Nanobody mutations against a Brassica zinc-binding domain protein

The surface this nanobody covers is mostly helical, mixing aliphatic and aromatic side chains with a few polar ones and a histidine from a neighbouring loop. It belongs to a reverse transcriptase zinc-binding domain-containing protein from Brassica, and the sequence here may be just one domain. All structures and outcomes below are computed, with no laboratory measurement behind them.

Target: MCLLCNSTSESRDHLYFDCPFSWGIWSVLASRCDLNPERDWSRVMNQLLGLNHGSPKGHLTILCWQACLYWVWSERNARLHRDVFRSSDALICRIDRQIRDKILSFRETNPTVSSVMMLQWLP

Starting nanobody: QVQLQESGGGLVQAGGSLRLSCAASGRTLIIFEIGWFRQAPGKEREFVAAVMWFFGPTYNADSVKGRFTISRDNAKNTVSLQMNSLKPEDTAVYYCAAQLGIGRTESDYDYWGQGTQVTVSS

Computed backbone of the complex, before any changes:
């Protein structure tokens, strides 16, 4: 049973894509990167592989995907092991802070990329 | 495509230390996690430690907790395994592996290095 939506058996595709909780998070994050998100593991991997990884937007999109992947898994494990619940909005806020911090970490080594990523990321 | 190359294996006395390195090349931005597995003669390959490529955290198997430290250097596209207080039981071929998703089993990892031998003598 999926711990995030309590409606379907857990699988990788369900945990991240069919589940309304997880989809709500990914769709919001993808839109901030100007990505029209796919809803299936293989298609998302192809989409990410097709990005220009050298570009600031491409790099930012991959960071957002990885943060989403981690925090969805983290929430699922928190519910399983500690009976602790966070909302999708709370996770989006945590991811937003993590992405901003990561973009700022590039400031010293690649200030142009950091600035372009932040302009793309900020509302 | 991701390619992985291990280095740093060798012979070391019990109680000693060794540092393994894993160099990643190719489309490395898609890597979610890099980990180390090991396989002793006649045994199944077992998980040792892993680190997320961009966001930490790190994870260690119980058998190496407190003795091994995994770290990453994203500027050099490398992951290192610092192995301290080595025991003869740590003798194995150590493999670097990368996955695009989450998991701790051999089948969860998509890309594998060729392995490096670590031998701990008594």

Numbering is sequential along each chain and follows no antibody scheme. Every mutation is in the nanobody, and each trial builds on the current lead, initially the starting design.

Trial 1. Is the variant with L to F at position 100 and I to P at position 102 predicted to bind worse than the current lead? Result: No, they are comparable. Both sites are in CDR3. F100 rests against target M45 as the leucine did, while P102 keeps target W73 and trades L69 for Y16. One nonpolar contact seems to substitute for another, and the lead stays.

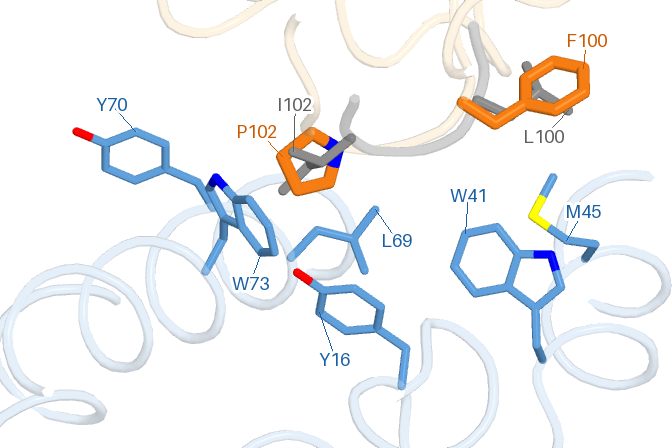
Nanobody L100F and I102P near target Y16, M45, L69 and W73, with old side chains gray, new ones orange and target residues blue. Dashes in these pictures mark polar contacts in a single prediction; only those that persist from model to model count as bonds in the text.

Trial 2. Is the target expected to be held less tightly after F to I at position 55 and P to M at position 57? Result: Yes, less tightly. In the lead's CDR2, F55 lies across target L63, Q66, A67 and Q98, and P57 meets target Y70. The variant cannot be placed reliably, so losing a broad ring or a rigid proline is only a possible cause.

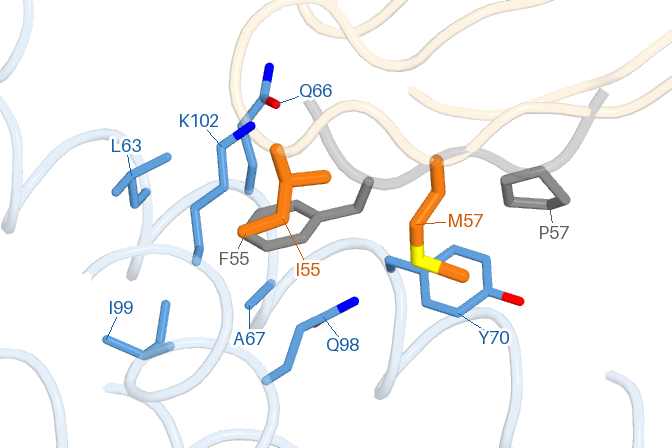
F55I and P57M with target L63, Q66, A67, Y70 and Q98.

Trial 3. Does predicted binding survive F to W at both positions 32 and 55 intact? Result: No, it weakens. The lead's F32, in CDR1, sits against target Q66, L69 and Y70. Tryptophan keeps both sites aromatic but may be too bulky for one or both, though the modelled complex is too uncertain to tell.

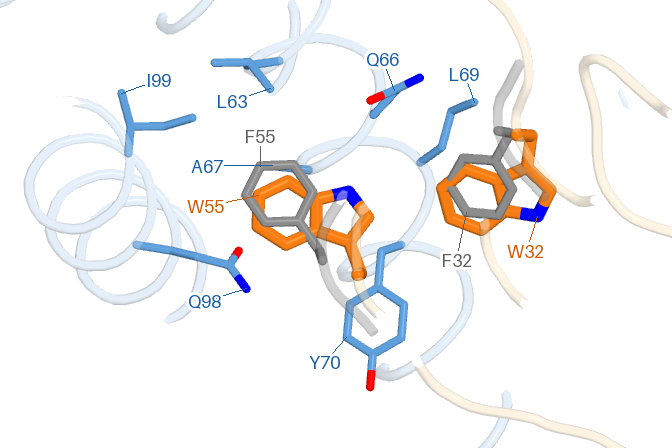
F32W and F55W with target L63, Q66, L69 and Y70.

Trial 4. Which is predicted to bind more strongly, the current lead or a variant with L to G at position 29 and F to I at position 55? Result: The lead, by far. Its L29 touches target H53 and H59 and makes a backbone hydrogen bond to Q66. Glycine removes that side chain and may loosen CDR1, compounding any cost of losing the F55 ring. No dependable structure confirms this.

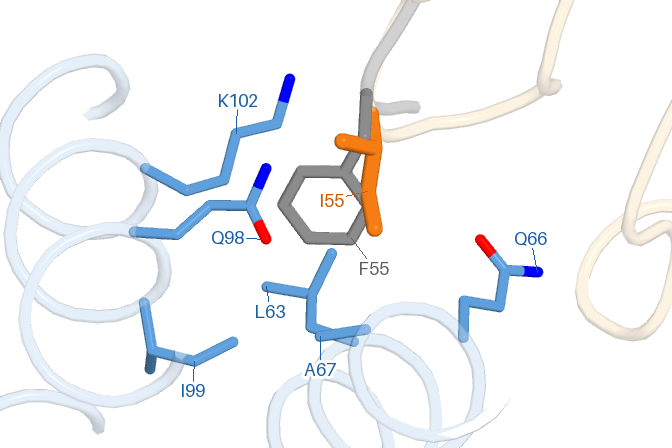
F55I with target L63, Q66, A67 and Q98.

Trial 5. Are I to V at position 31 and F to W at position 32 harmful or helpful to the modelled complex? Result: Very harmful. The lead's I31 bonds to target Q66 through its backbone, which valine could also do. Suspicion therefore falls on the tryptophan, but the variant's placement is unresolved and neither mutation is isolated.

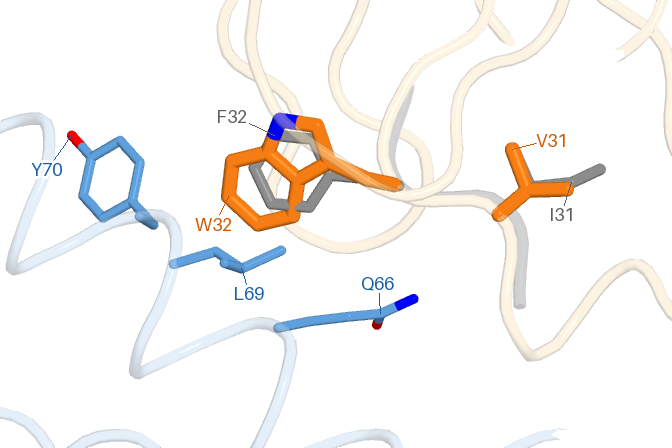
I31V and F32W with target Q66, L69 and Y70.

Trial 6. Is the variant with F to W at position 32 and P to N at position 57 a worse binder in the prediction? Result: Yes, worse. Asparagine puts a polar group where proline met the ring of target Y70. Again there is no trustworthy arrangement to inspect, but W32 has now failed alongside three different mutations, suggesting a poor fit.

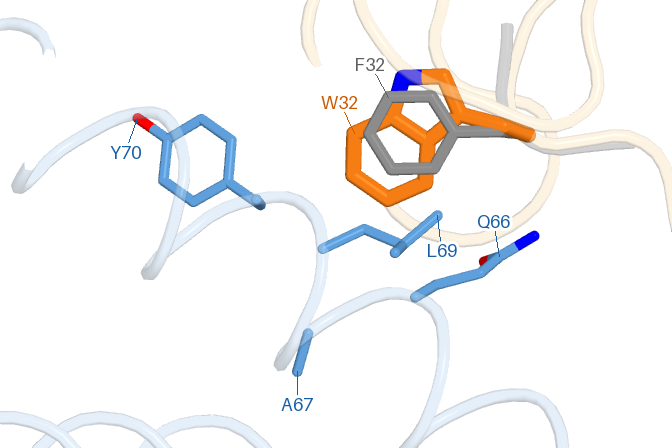
F32W with target Q66, A67, L69 and Y70.

Trial 7. Will the modelled grip loosen after Q to N at position 99 and I to P at position 102? Result: No, it tightens, and this variant becomes the lead. Residue 99 makes no lasting target contact either way, and P102 meets target L69 and W73 as isoleucine did. Nanobody F54 gains target I62, while R27 and L29 lose hydrogen bonds. These contacts do not explain the gain, which may come from the shape of CDR3.

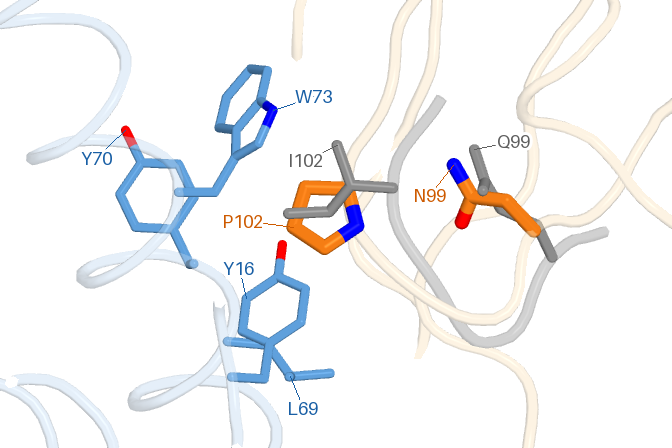
Q99N and I102P with target Y16, L69, Y70 and W73.

Trial 8. Is binding predicted to stay intact with L to Q at position 29 and F to L at position 32? Result: No, it weakens sharply. Q29 keeps target H53 but loses I62. L32 keeps target Q66 and L69 but loses Y70 and a backbone hydrogen bond to Q66. Leucine is hydrophobic, yet it may lack the flat reach needed to meet the tyrosine.

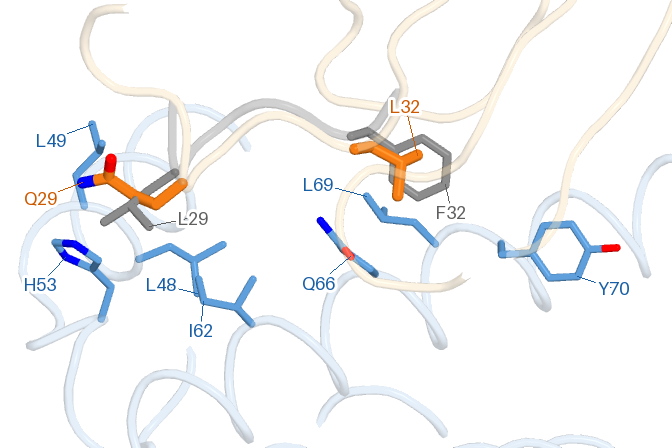
L29Q and F32L with target H53, I62, Q66, L69 and Y70.

Trial 9. Rank F to V at position 55 plus L to H at position 100 against the current lead: which has stronger computed binding? Result: The lead. Its F55 spans target L63, A67, Q98, I99 and K102, with backbone hydrogen bonds to Q66 and K102, whereas V55 retains only a touch on K102. Residue 100 just grazes the target in both designs, so the small valine is the likelier cause.

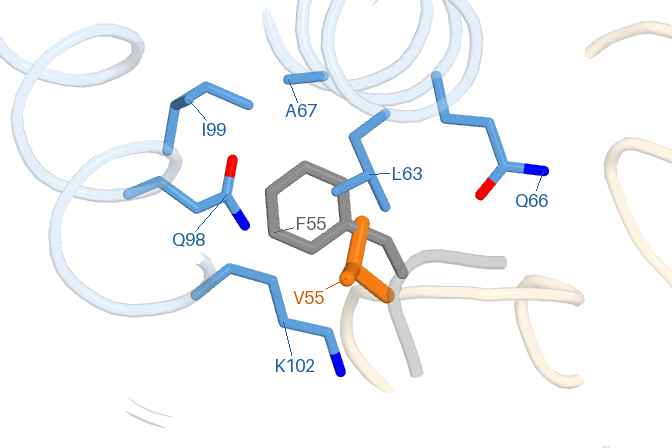
F55V with target L63, A67, Q98, I99 and K102.

Trial 10. Do R to K at position 27 and I to V at position 30 harm or help predicted binding? Result: They harm it. K27 adds target H53 and a hydrogen bond to the L49 backbone. V30 gains a backbone bond to target Q66 but no longer reaches M45. Nanobody F32, F54 and F55 each lose a contact too, so lost packing may outweigh the new bonds.

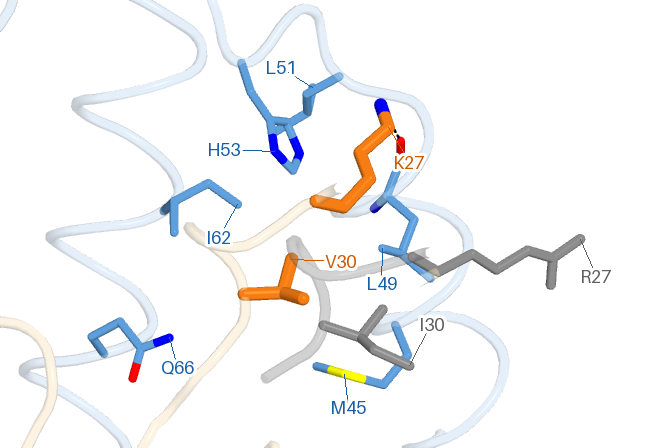
R27K and I30V with target M45, L49, H53 and Q66.

Trial 11. Is the variant with L to Q at position 29 and F to N at position 54 expected to bind worse? Result: No, better, and it takes over as lead. Both sites give up target I62, leaving Q29 with only H53. N54, however, touches target L63, hydrogen bonds to Q66 and reaches K102 with a backbone bond. A small amide plausibly suits these polar neighbours, although the mutations are not tested separately.

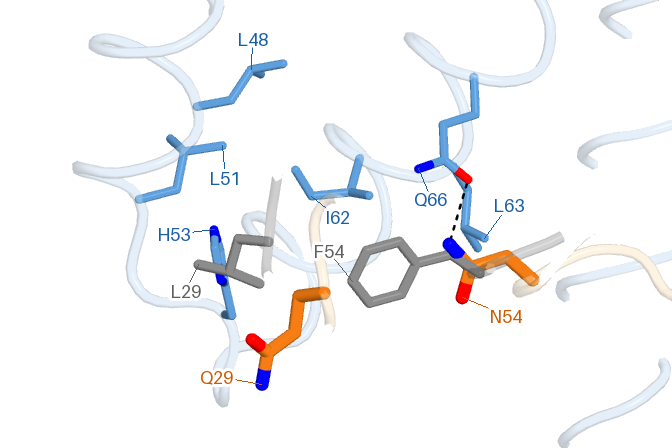
L29Q and F54N with target H53, I62, L63 and Q66.

Trial 12. Is a looser hold predicted after Q to S at position 29 and G to I at position 103? Result: Yes, looser. S29 adds a hydrogen bond to target H53, residue 103 still only brushes target W73, and nanobody F55 loses target I99. The contacts offer little explanation, though a branched residue replacing glycine could strain CDR3.

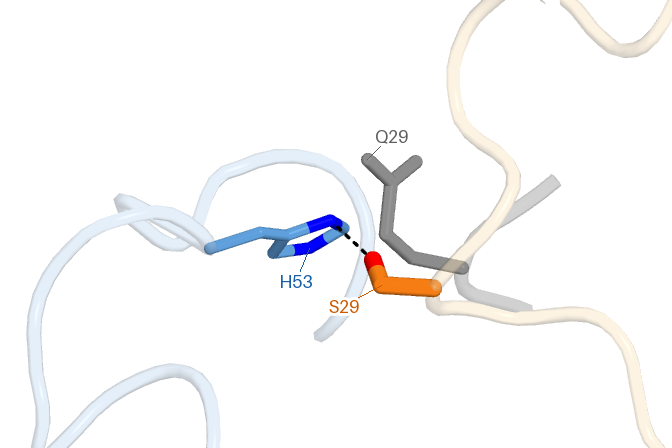
Q29S with target H53.

Trial 13. Does computed binding withstand Y to W at position 59 and P to F at position 102? Result: No, it drops steeply. W59 in CDR2 presses against target Y70, which the tyrosine only skimmed. F102 keeps target W73 but swaps L69 for Y70, and nanobody F55 loses target I99. Two large rings converging on one tyrosine may crowd the interface.

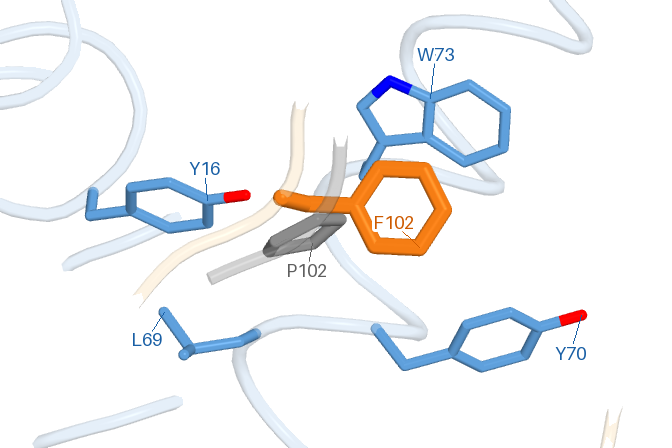
P102F with target Y16, L69, Y70 and W73.

Trial 14. Which should bind more strongly in the model, the current lead or a variant with F to P at position 55 and P to L at position 102? Result: The lead, by a wide margin. The variant finds no convincing position on the target. Proline at 55 removes a widely engaged ring and constrains the backbone. It is the likelier culprit, since the starting design accommodates isoleucine, a close relative of leucine, at 102.

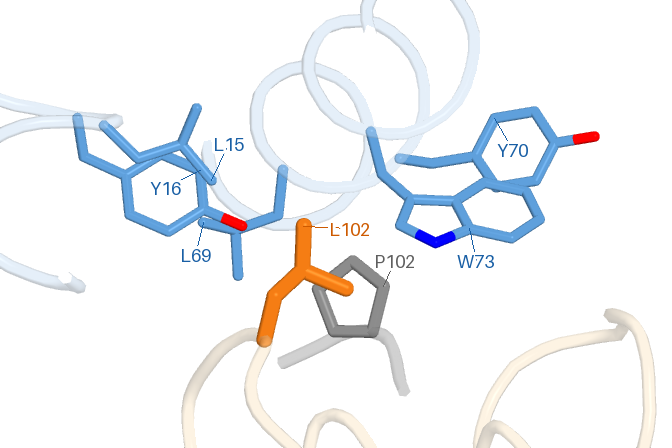
P102L with target Y16, L69 and W73.

Trial 15. Are Q to L at position 29 and I to V at position 31 predicted to be harmful or helpful? Result: Helpful, and both carry forward. L29 extends from target H53 to H59 and I62. The backbones of nanobody L29 and I30 gain hydrogen bonds to target Q66, and V31 keeps its own. Although F55 sheds some contacts, CDR1 appears better seated, possibly through the leucine's nonpolar packing.

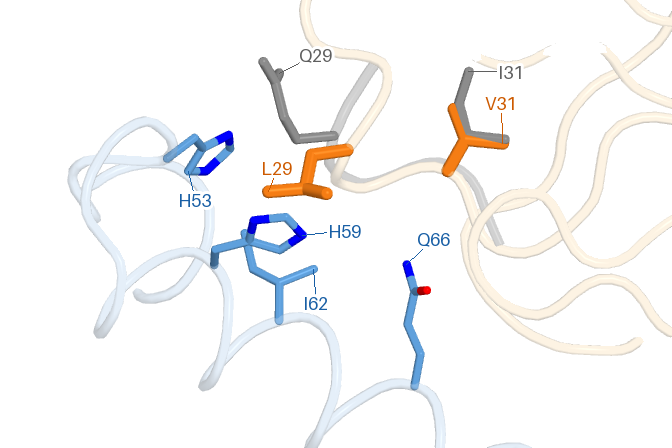
Q29L and I31V with target H53, H59, I62 and Q66.

Trial 16. Is predicted binding worse with F to I at position 32 and L to G at position 100? Result: Yes, much worse. I32 gains target W65 but loses Y70, and G100 gives up target M45. The nanobody shifts, costing L29 its contacts with target H59 and I62, and I30 its bond to Q66. Shrinking these hydrophobic side chains probably unseats CDR1.

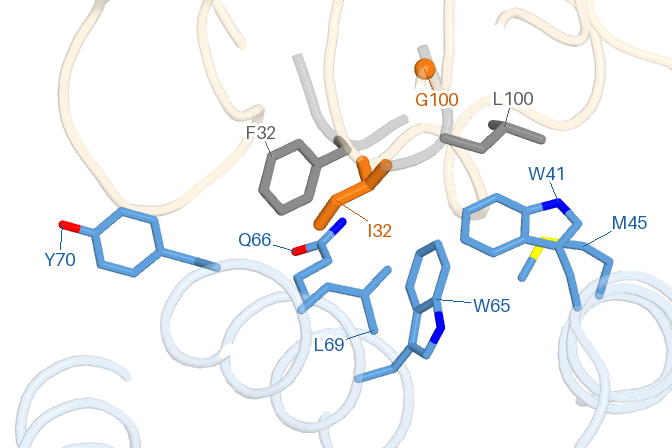
F32I and L100G with target M45, W65, Q66, L69 and Y70.

Trial 17. Is the target expected to be bound less tightly after I to K at position 30 and V to I at position 31? Result: Yes, far less tightly. Both backbones still bond to target Q66, but K30 loses target L49, and nanobody R27 loses its bond to that residue's backbone. Earlier leads tolerate I31, so a charge at this hydrophobic site is the more likely problem.

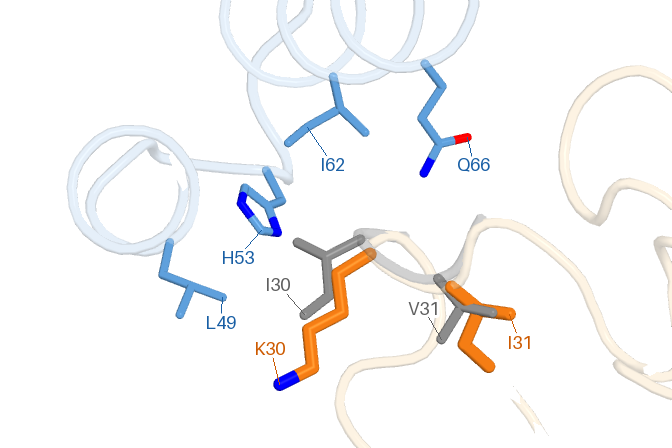
I30K and V31I with target L49, H53, I62 and Q66.

Trial 18. Does modelled binding come through F to W at position 32 and N to W at position 54 intact? Result: No, it weakens greatly. W32 touches the same target residues as phenylalanine. W54 loses target L63 and the hydrogen bonds to Q66 and K102, while nanobody F55 also loses L63 and K102. Extra bulk may displace CDR2, and moving nanobody R72 away from the like-charged K102 does not compensate.

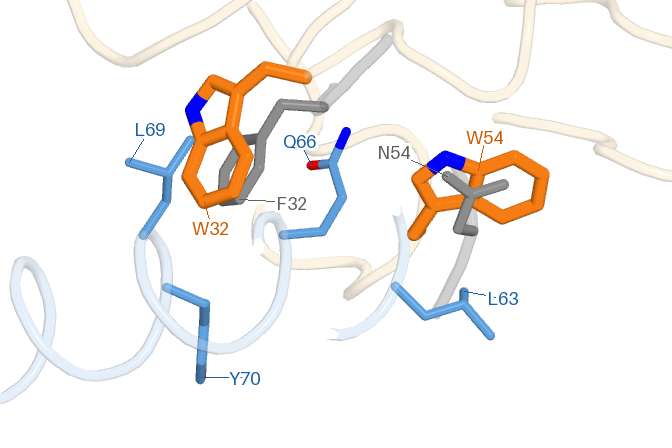
F32W and N54W with target L63, Q66, L69 and Y70.

The best design is the lead from trial 15, with a confidently modelled interface and far better predicted binding than the start. It carries I to V at position 31, F to N at 54, Q to N at 99 and I to P at 102.

Final nanobody: QVQLQESGGGLVQAGGSLRLSCAASGRTLIVFEIGWFRQAPGKEREFVAAVMWNFGPTYNADSVKGRFTISRDNAKNTVSLQMNSLKPEDTAVYYCAANLGPGRTESDYDYWGQGTQVTVSS

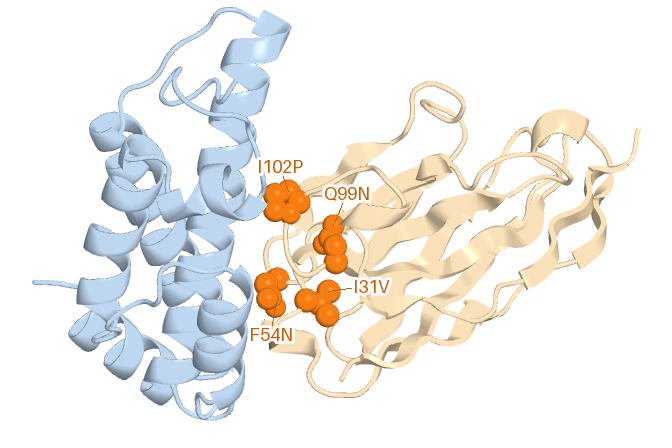
The final complex, with the target pale blue, the nanobody pale orange and side chains that differ from the start as orange spheres.

Because mutations come in pairs, preferences at single positions are inferences. The predictions favor a binder that surrounds target Q66 with hydrogen bonds, from the CDR1 backbone at 29 to 31 and from a small polar residue at 54. Around that centre they favor hydrophobic packing: L29 against target H53, H59 and I62, I30 against L49, L100 against M45, and a compact P102 against L69 and W73.

They also favor phenylalanine at 32, facing target L69 and Y70, and at 55, facing target L63, Q98 and K102. Every variant replacing either ring, whether with something larger or smaller, is predicted to bind worse. The predictions likewise argue against a charge at 30, tryptophan at 54 and added bulk around target Y70.